# A nanobody against an organic solvent tolerance-like protein

The target is the organic solvent tolerance-like N-terminal domain-containing protein of *Acidihalobacter aeolianus*.

Target sequence: MQQNSLTIVGERLTVVAPPNAPVERLSMEGTPARFSDVTPKGRKVDGHAAHMRYLPASQQVHLDGAAELTEGANTFSSAHIVYDTKTGVVTAGTPGTRVEATLVPGKQTAPATGKPAP

Starting nanobody, numbered sequentially: QVQLQESGGGLVQAGGSLRLSCAASGRTDGIFAMGWFRQAPGKEREFVAAILLRISPSNYADSVKGRFTISRDNAKNTVYLQMNSLKPEDTAVYYCAAVDSRNSKNEYHYWGQGTQVTVSS

Structure prediction before any mutation:
């Protein structure tokens, strides 16, 4: 069970925990709400958005509303960003929305168009 | 496979305190939450408290709020239940349980054998 603590801060926290069942989600709202974590590879991750949801079963943080995320030197902006707390994988955008990214040369290899690669 | 081992149960006078421990071993890398349940004779097992392993907060049954505190030591793969201001109605077998992200259902998948807590008046 050695795991780093994920931090989410904001103005209003809602916890959804049915009786006799595990916590389903934590929701945080703020202007903006902020989160931080350290990936399994040790890279610092920071993000902010109007609304955040932590989903323990999927081990994901969802950022909604002018979402921004910084992972190391890389930054991502989108209406919606998903951060996988187990793998450190960042997924940005939804179908039909625009994603902006700033990538630092030599730190990662990103597809130029990014369409068909699984 | 995850094994859970409870300890710290016993007999205590009303108003007293006990601390239960639950150590997890085996393939614990998918465990994201742990909790405590209790079962008195002739009653259904009921929720007591739970903690997420990556983030605060913890949650509690109304009957124990303000008296019980759940905590974790991730380096030791252990969660604790500090029980203060104990009442005879807290008498039960206390079970540790864990939730595994590798299962598709959001439910407690692993259970310990239980530890008896008896509170005398």
């Amino acid at each position: 069970m050695q795991q780093n603590s994920l931090t989410i801060v904001g103005e209003r926290l809602t916890v959804v925990a049915p009786p006799n069942a595990p916590v389903e989600r934590l929701s945080m709202e703020g202007t903006p709400a902020r989160f931080s974590d350290v990936t399994p590879k040790g890279r610092k991750v920071d993000g902010h958005a109007a609304h955040m949801r932590y989903l323990p079963a999927s081990q994901q943080v969802h950022l909604d509303g002018a979402a921004e995320l910084t992972e190391g030197a890389n930054t991502f902006s989108s209406a919606h960003i998903v951060y996988d707390t187990k793998t450190g994988v960042v997924t940005a955008g939804t179908p039909g929305t625009r994603v902006e990214a700033t990538l630092v040369p030599g730190k990662q290899t990103a597809p130029a168009t990014g369409k068909p690669a699984p | 496979q995850v094994q859970l081992q409870e300890s710290g149960g016993g007999l205590v006078q009303a108003g007293g305190s006990l601390r239960l421990s639950c150590a997890a071993s085996g393939r614990t890398d998918g465990i994201f939450a742990m909790g405590w349940f209790r079962q008195a004779p002739g009653k259904e097992r009921e929720f007591v408290a739970a903690i997420l392993l990556r983030i605060s907060p913890s949650n509690y049954a109304d009957s124990v709020k303000g008296r019980f505190t759940i905590s974790r030591d991730n380096a030791k793969n252990t969660v604790y239940l500090q029980m203060n201001s104990l009442k005879p109605e807290d008498t039960a077998v206390y079970y540790c349980a864990a939730v595994d992200s590798r299962n598709s259902k959001n439910e407690y998948h692993y259970w310990g054998q239980g530890t008896q807590v008896t509170v005398s008046s």

Every structure here is modelled, and every effect on binding comes from a computed score, not an experiment.

## 1. G30→D + A33→E

Neither G30 nor A33, both in the binder's CDR1, makes a steady contact with the target. The variant scores above the starting design and becomes the current lead. D30 forms a salt bridge with target K86 and a hydrogen bond with Q59, while E33 rests against target P22 and hydrogen-bonds to the V23 backbone. Both carboxylates find polar partners, which probably explains the gain, though their shares cannot be separated.

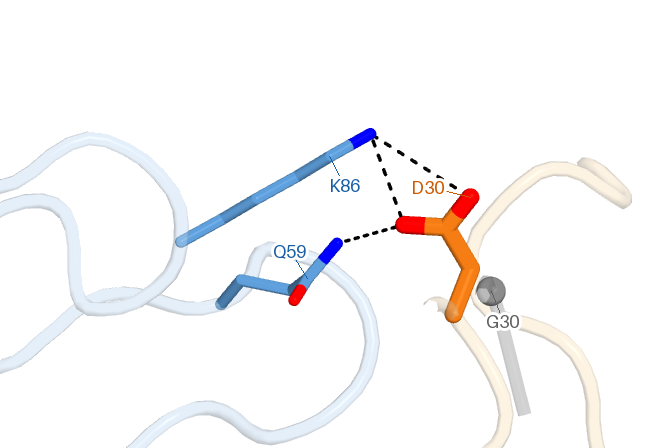
G30→D beside target Q59 and K86, with the old side chain gray, the new one orange and target residues blue. These views use one predicted model apiece and draw its polar contacts as dashes; a bond that most other predictions lack is treated as absent in the text.

## 2. V99→L

V99, in CDR3, packs against target P22. The predicted effect is strongly negative, and valine stays. Leucine still reaches P22, but binder D30 loses its hydrogen bond to target Q59, N106 loses its bond to the P22 backbone, and S101 leaves A57. The longer side chain may push the neighboring loops out of position.

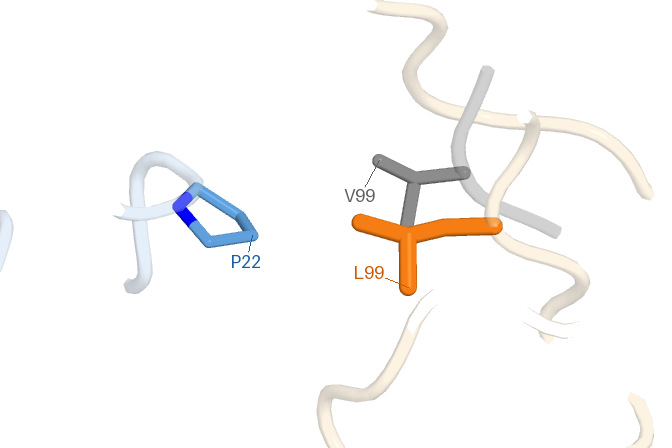
V99→L beside target P22.

## 3. L52→I + I55→V

These CDR2 residues cover a hydrophobic patch: L52 touches target V23, L26 and P56, and I55 touches L6, I8, L26 and Y54. The pair scores far below the current lead, and no reliable complex emerges. Both substitutions preserve hydrophobicity, so the patch may be sensitive to the altered branching at 52, the shorter reach at 55, or both.

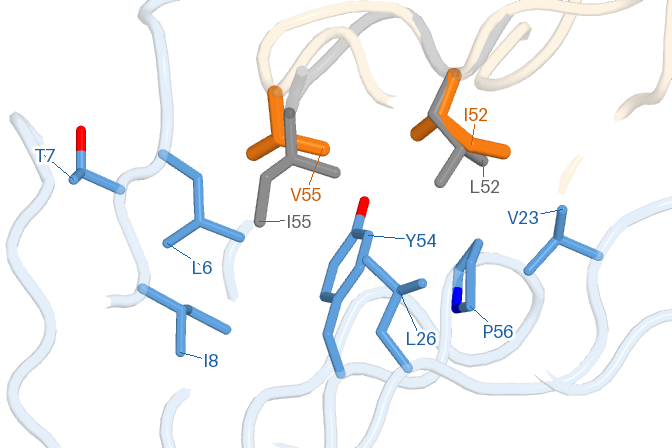
L52→I + I55→V overlaid on the lead's pose, near target L6, I8, V23, L26 and Y54.

## 4. I31→Y + F32→W

In CDR1, I31 makes a backbone hydrogen bond with target Q3, and F32 lies against target P56 and A57. The predicted effect is sharply negative, with the binder's placement left uncertain. Both side chains grow, so crowding is plausible, but neither can be singled out.

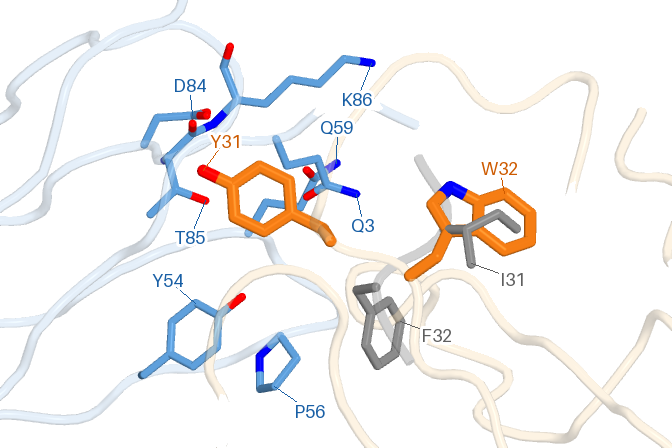
I31→Y + F32→W overlaid on the lead's pose, near target Q3, P56 and Q59.

## 5. R54→L + Y108→F

CDR2's R54 forms a salt bridge with target D37, packs on Q3 and L6, and hydrogen-bonds to the backbone of N4, L6 and T85. CDR3's Y108 covers target A21 and P22. This variant scores below the current lead. F108 keeps the tyrosine's contacts, whereas L54 packs on target L6, Y54 and T85 without any of the arginine's polar bonds. Their loss is the likelier cause.

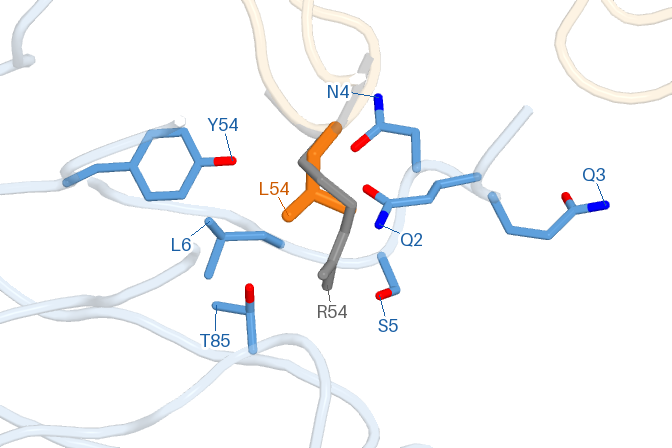
R54→L among target Q3, N4, L6, Y54 and T85.

## 6. L53→H + N106→Y

CDR2's L53 touches target M1, while CDR3's N106 packs on target P22 and hydrogen-bonds to its backbone. The result falls far below the current lead and has no dependable pose. Histidine may suit the methionine poorly, or tyrosine may fit badly beside P22; the step cannot distinguish these.

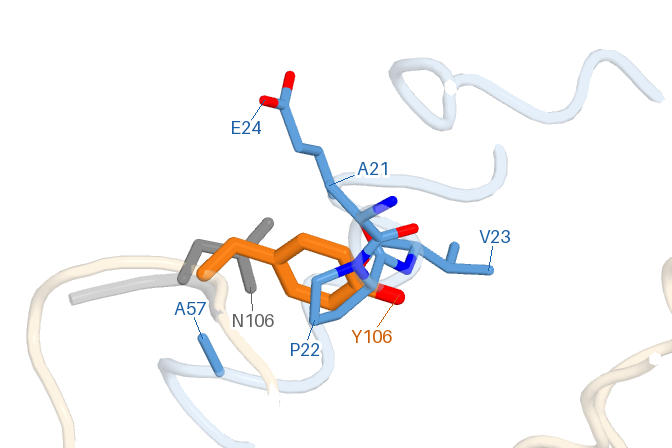
N106→Y overlaid on the lead's pose, near target P22, V23 and E24.

## 7. Y108→W

The binder's Y108 ring lies on target A21 and P22. Here the predicted effect of tryptophan is strongly negative, and tyrosine is retained. The model yields no trustworthy complex, so there are no contacts to explain why this aromatic exchange fares poorly in the present background.

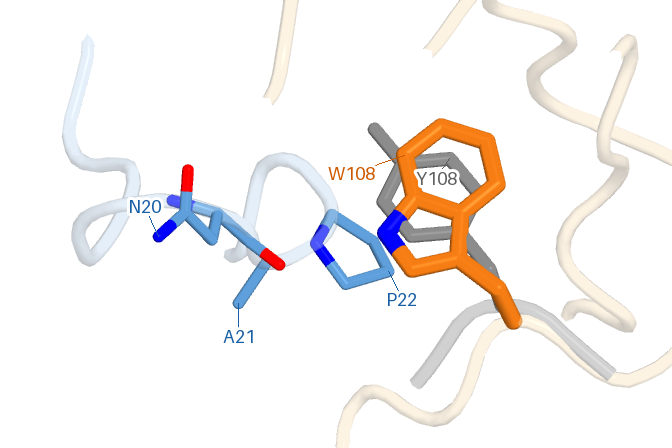
Y108→W overlaid on the lead's pose, near target N20, A21 and P22.

## 8. R54→M + Y108→H

Binder R54 links target D37 with nearby backbone groups, and Y108 packs on target A21 and P22. The variant scores far below the current lead, without a settled binding mode. Methionine, like leucine in step 5, cannot supply the salt bridge, although the smaller, more polar ring at 108 may also contribute.

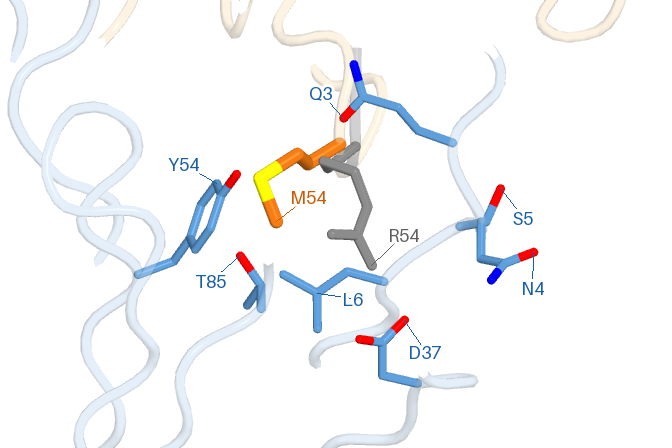
R54→M overlaid on the lead's pose, near target N4, L6, D37 and T85.

## 9. D30→E + S101→P

Binder D30 pairs with target K86 and Q59, while CDR3's S101 packs on target A57 and Q59 and also hydrogen-bonds to Q59. The predicted effect is large and negative. E30 keeps the salt bridge but misses Q59, and P101, lacking a hydroxyl, only grazes A57 and Q59. Giving up these bonds to the glutamine probably accounts for part of the drop.

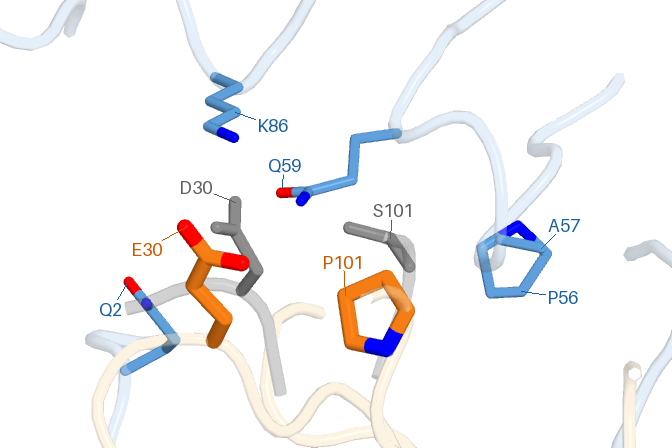
D30→E + S101→P beside target A57, Q59 and K86.

## 10. P57→K + Y108→I

CDR2's P57 touches target L26, and binder Y108 covers target A21 and P22. Together the substitutions score far below the current lead, and the complex is unresolved. A charge beside the leucine or the loss of a flat ring against the proline could be responsible.

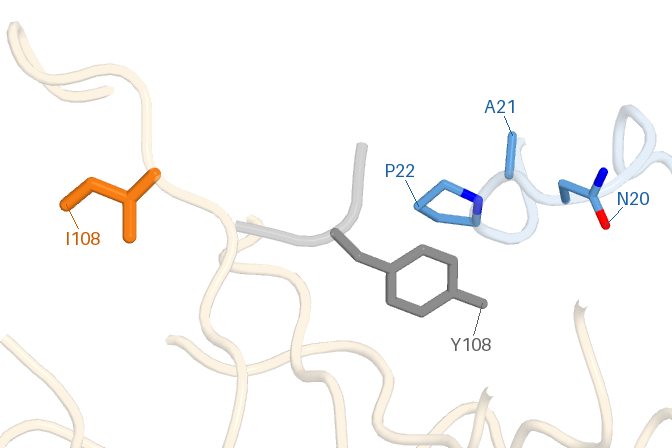
Y108→I overlaid on the lead's pose, near target N20, A21 and P22.

## 11. D29→I + D30→Y

In CDR1, D29 only brushes target M1 and Q3, whereas D30 bonds to target Q59 and K86. The predicted effect is heavily negative, and no credible pose is found. Tyrosine cannot form the salt bridge, which is a plausible cause, but I29 is not cleared.

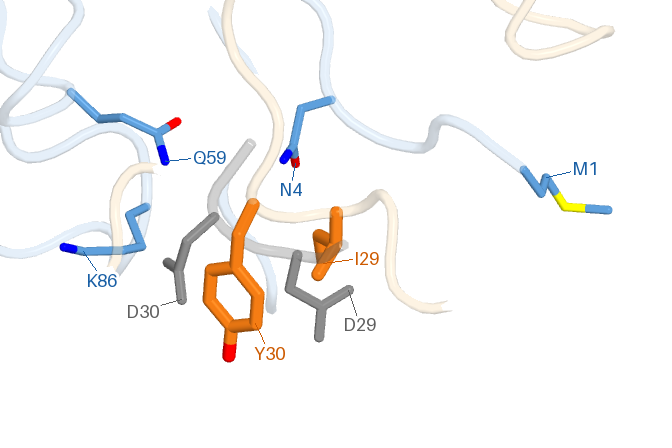
D29→I + D30→Y near target M1, N4, Q59 and K86.

## 12. I31→H + L52→N

Binder I31 bonds through its backbone to target Q3, and L52 sits on target V23, L26 and P56. This pair scores far below the current lead, with no well-defined complex. A polar amide is probably a poor match for that hydrophobic surface, though the histidine's part is unknown.

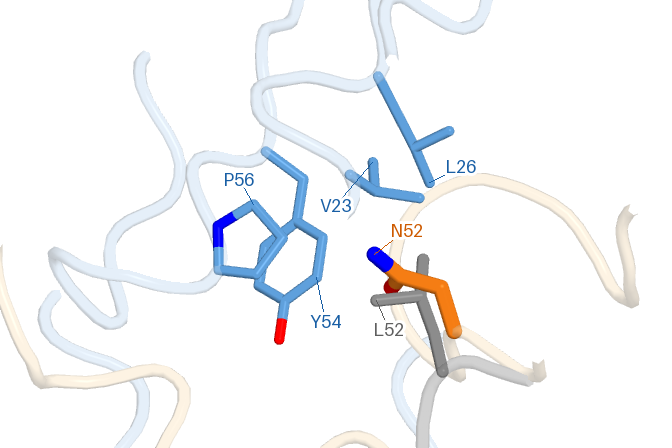
L52→N overlaid on the lead's pose, near target V23, L26, Y54 and P56.

## 13. P57→I

Binder P57 rests on target L26. The predicted effect is positive, and this variant becomes the current lead. I57 makes only faint contact with target L13 and L26, too little to explain the gain. Elsewhere, binder F32 reaches target P22, and R54 shifts its packing from target Q3 to Q2 and its hydrogen bond from the N4 backbone to that of Q3. Removing proline's backbone constraint may let CDR2 settle differently.

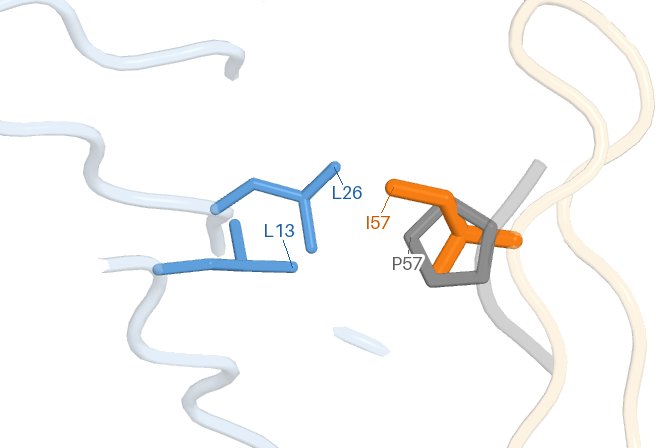
P57→I beside target L13 and L26.

## 14. S101→N + N106→L

Binder S101 touches target A57 and hydrogen-bonds to Q59, while N106 engages target P22. The variant scores about level with the current lead, which is kept. N101 reproduces the serine's contacts, and L106 gives up the hydrogen bond to P22 but packs on P22 and E24. That bond thus appears dispensable, at least in this pairing.

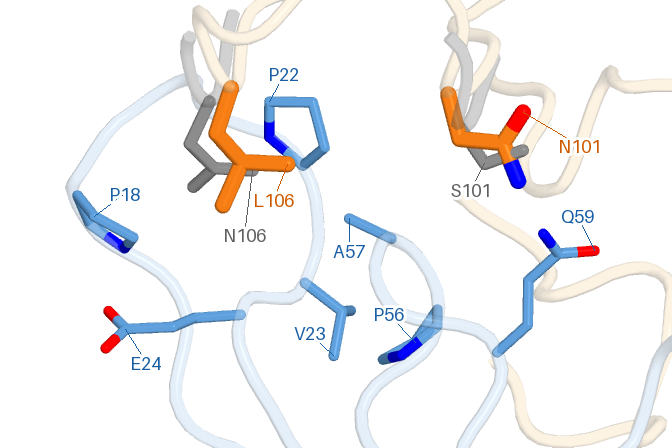
S101→N + N106→L near target P22, E24, A57 and Q59.

## 15. D29→I + N106→M

Binder D29 now lightly touches target M1 and Q2, and N106 still bonds to the target's P22 backbone. The predicted effect is negative. I29 gains a backbone hydrogen bond with target Q2, and M106 packs on P22 and A57, but binder R54 loses its Q2 contact and its backbone pairing with target S5. That disturbance may outweigh the new contacts.

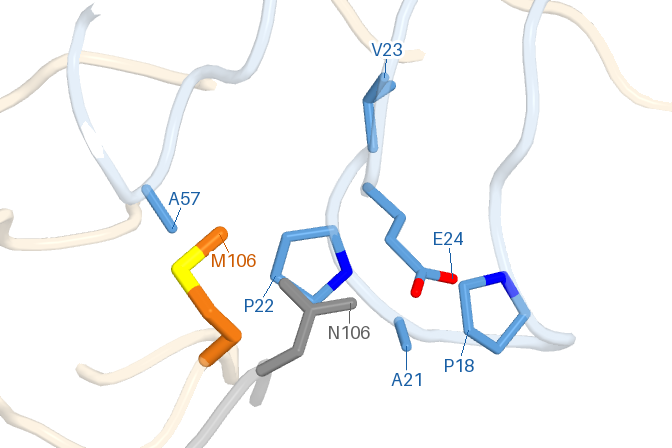
N106→M near target P22, V23 and A57.

## 16. I55→P + N106→R

Binder I55 packs among target L6, I8, L26 and Y54, and N106 lies on target P22. The variant scores far below the current lead. P55 no longer reaches I8, and R106 touches E24 in place of P22. Binder L53 also leaves target M1, and R54 loses its backbone pairing with S5 and L6, despite gaining a bond to target Y54. Proline may distort the CDR2 backbone, although the arginine's effect is not isolated.

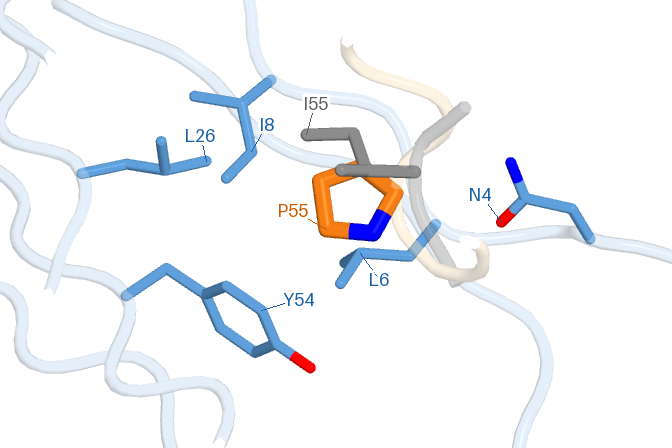
I55→P among target L6, I8, L26 and Y54.

## 17. F32→V + Y108→W

Binder F32 touches target P22, P56 and A57, and Y108 covers target A21 and P22. The pair scores above the current lead and replaces it. V32 packs on target P56 and Q59, while W108 keeps the tyrosine's contacts and adds a hydrogen bond to the N20 backbone. Binder E33 gains packing on target V23, and N106 moves its hydrogen bond to the V23 backbone.

The same tryptophan scores far below the lead in step 7, so its effect depends on context. The smaller residue at 32 may let the loops rearrange around P22, but I57 has also arrived since then.

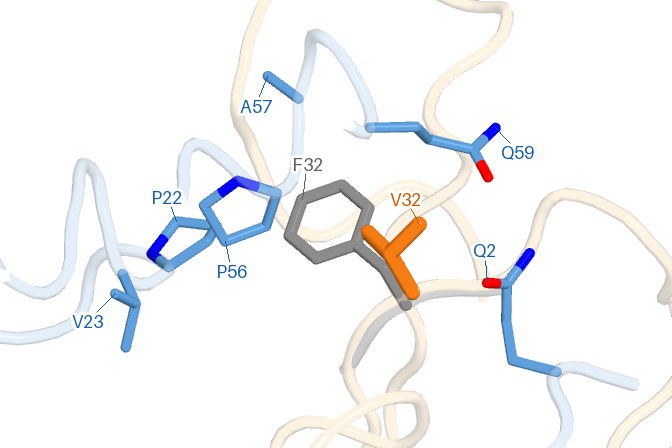
F32→V near target P22, P56, A57 and Q59.

## 18. I55→A

Binder I55 remains in contact with target L6, I8, L26 and Y54. The predicted effect is severely negative, and isoleucine stays. No convincing complex is obtained, probably because a methyl group cannot fill this hydrophobic site. The single substitution supports suspicions about position 55 from steps 3 and 16.

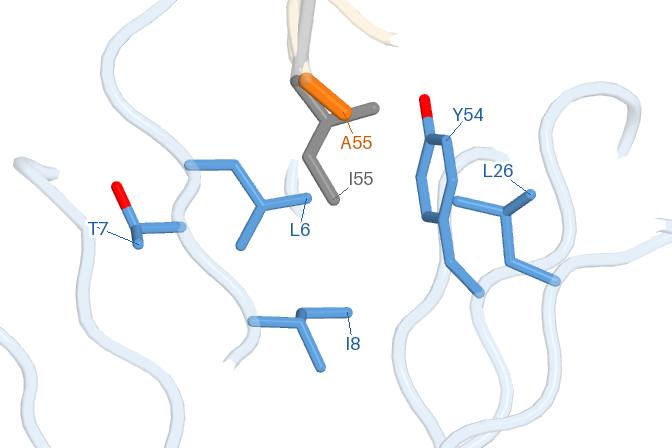
I55→A overlaid on the lead's pose, near target L6, I8, L26 and Y54.

## The final design and the target's preferences

The best design, from step 17, carries G30→D + F32→V + A33→E + P57→I + Y108→W. It scores far above the start, and its interface is predicted with confidence.

Final sequence: QVQLQESGGGLVQAGGSLRLSCAASGRTDDIVEMGWFRQAPGKEREFVAAILLRISISNYADSVKGRFTISRDNAKNTVYLQMNSLKPEDTAVYYCAAVDSRNSKNEWHYWGQGTQVTVSS

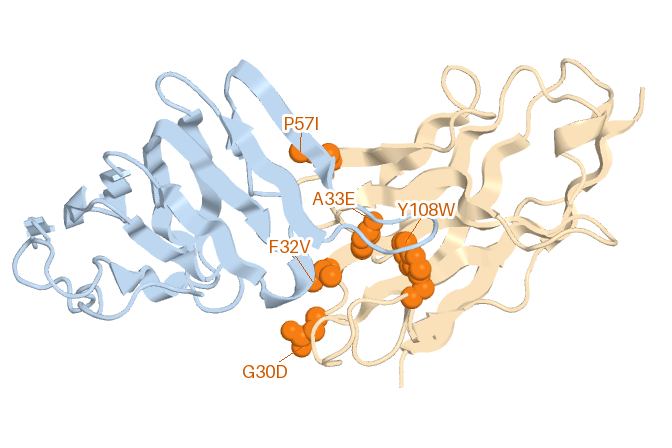
The final complex, with the target pale blue, the binder pale orange and side chains that differ from the start as orange spheres.

The predictions favor a hydrophobic CDR2 core, with L52 and I55 covering target L6, I8, V23, L26 and Y54. Between them, R54 supplies a salt bridge to target D37 and bonds to the N-terminal backbone, and isoleucine is preferred to proline at 57. In CDR1, they favor D30 facing target K86 and Q59, and E33 at the V23 backbone. CDR3 does best with compact V99 against target P22 and a small hydrogen-bonding residue at 101 facing Q59. W108 over target N20 to P22 is favored only in the company of V32 and I57.

The clearest things to avoid are shrinking I55 and lengthening V99 to leucine. Paired substitutions also argue, less directly, against polarity at 52, removing the charge at 30 or 54, and proline at 55 or 101.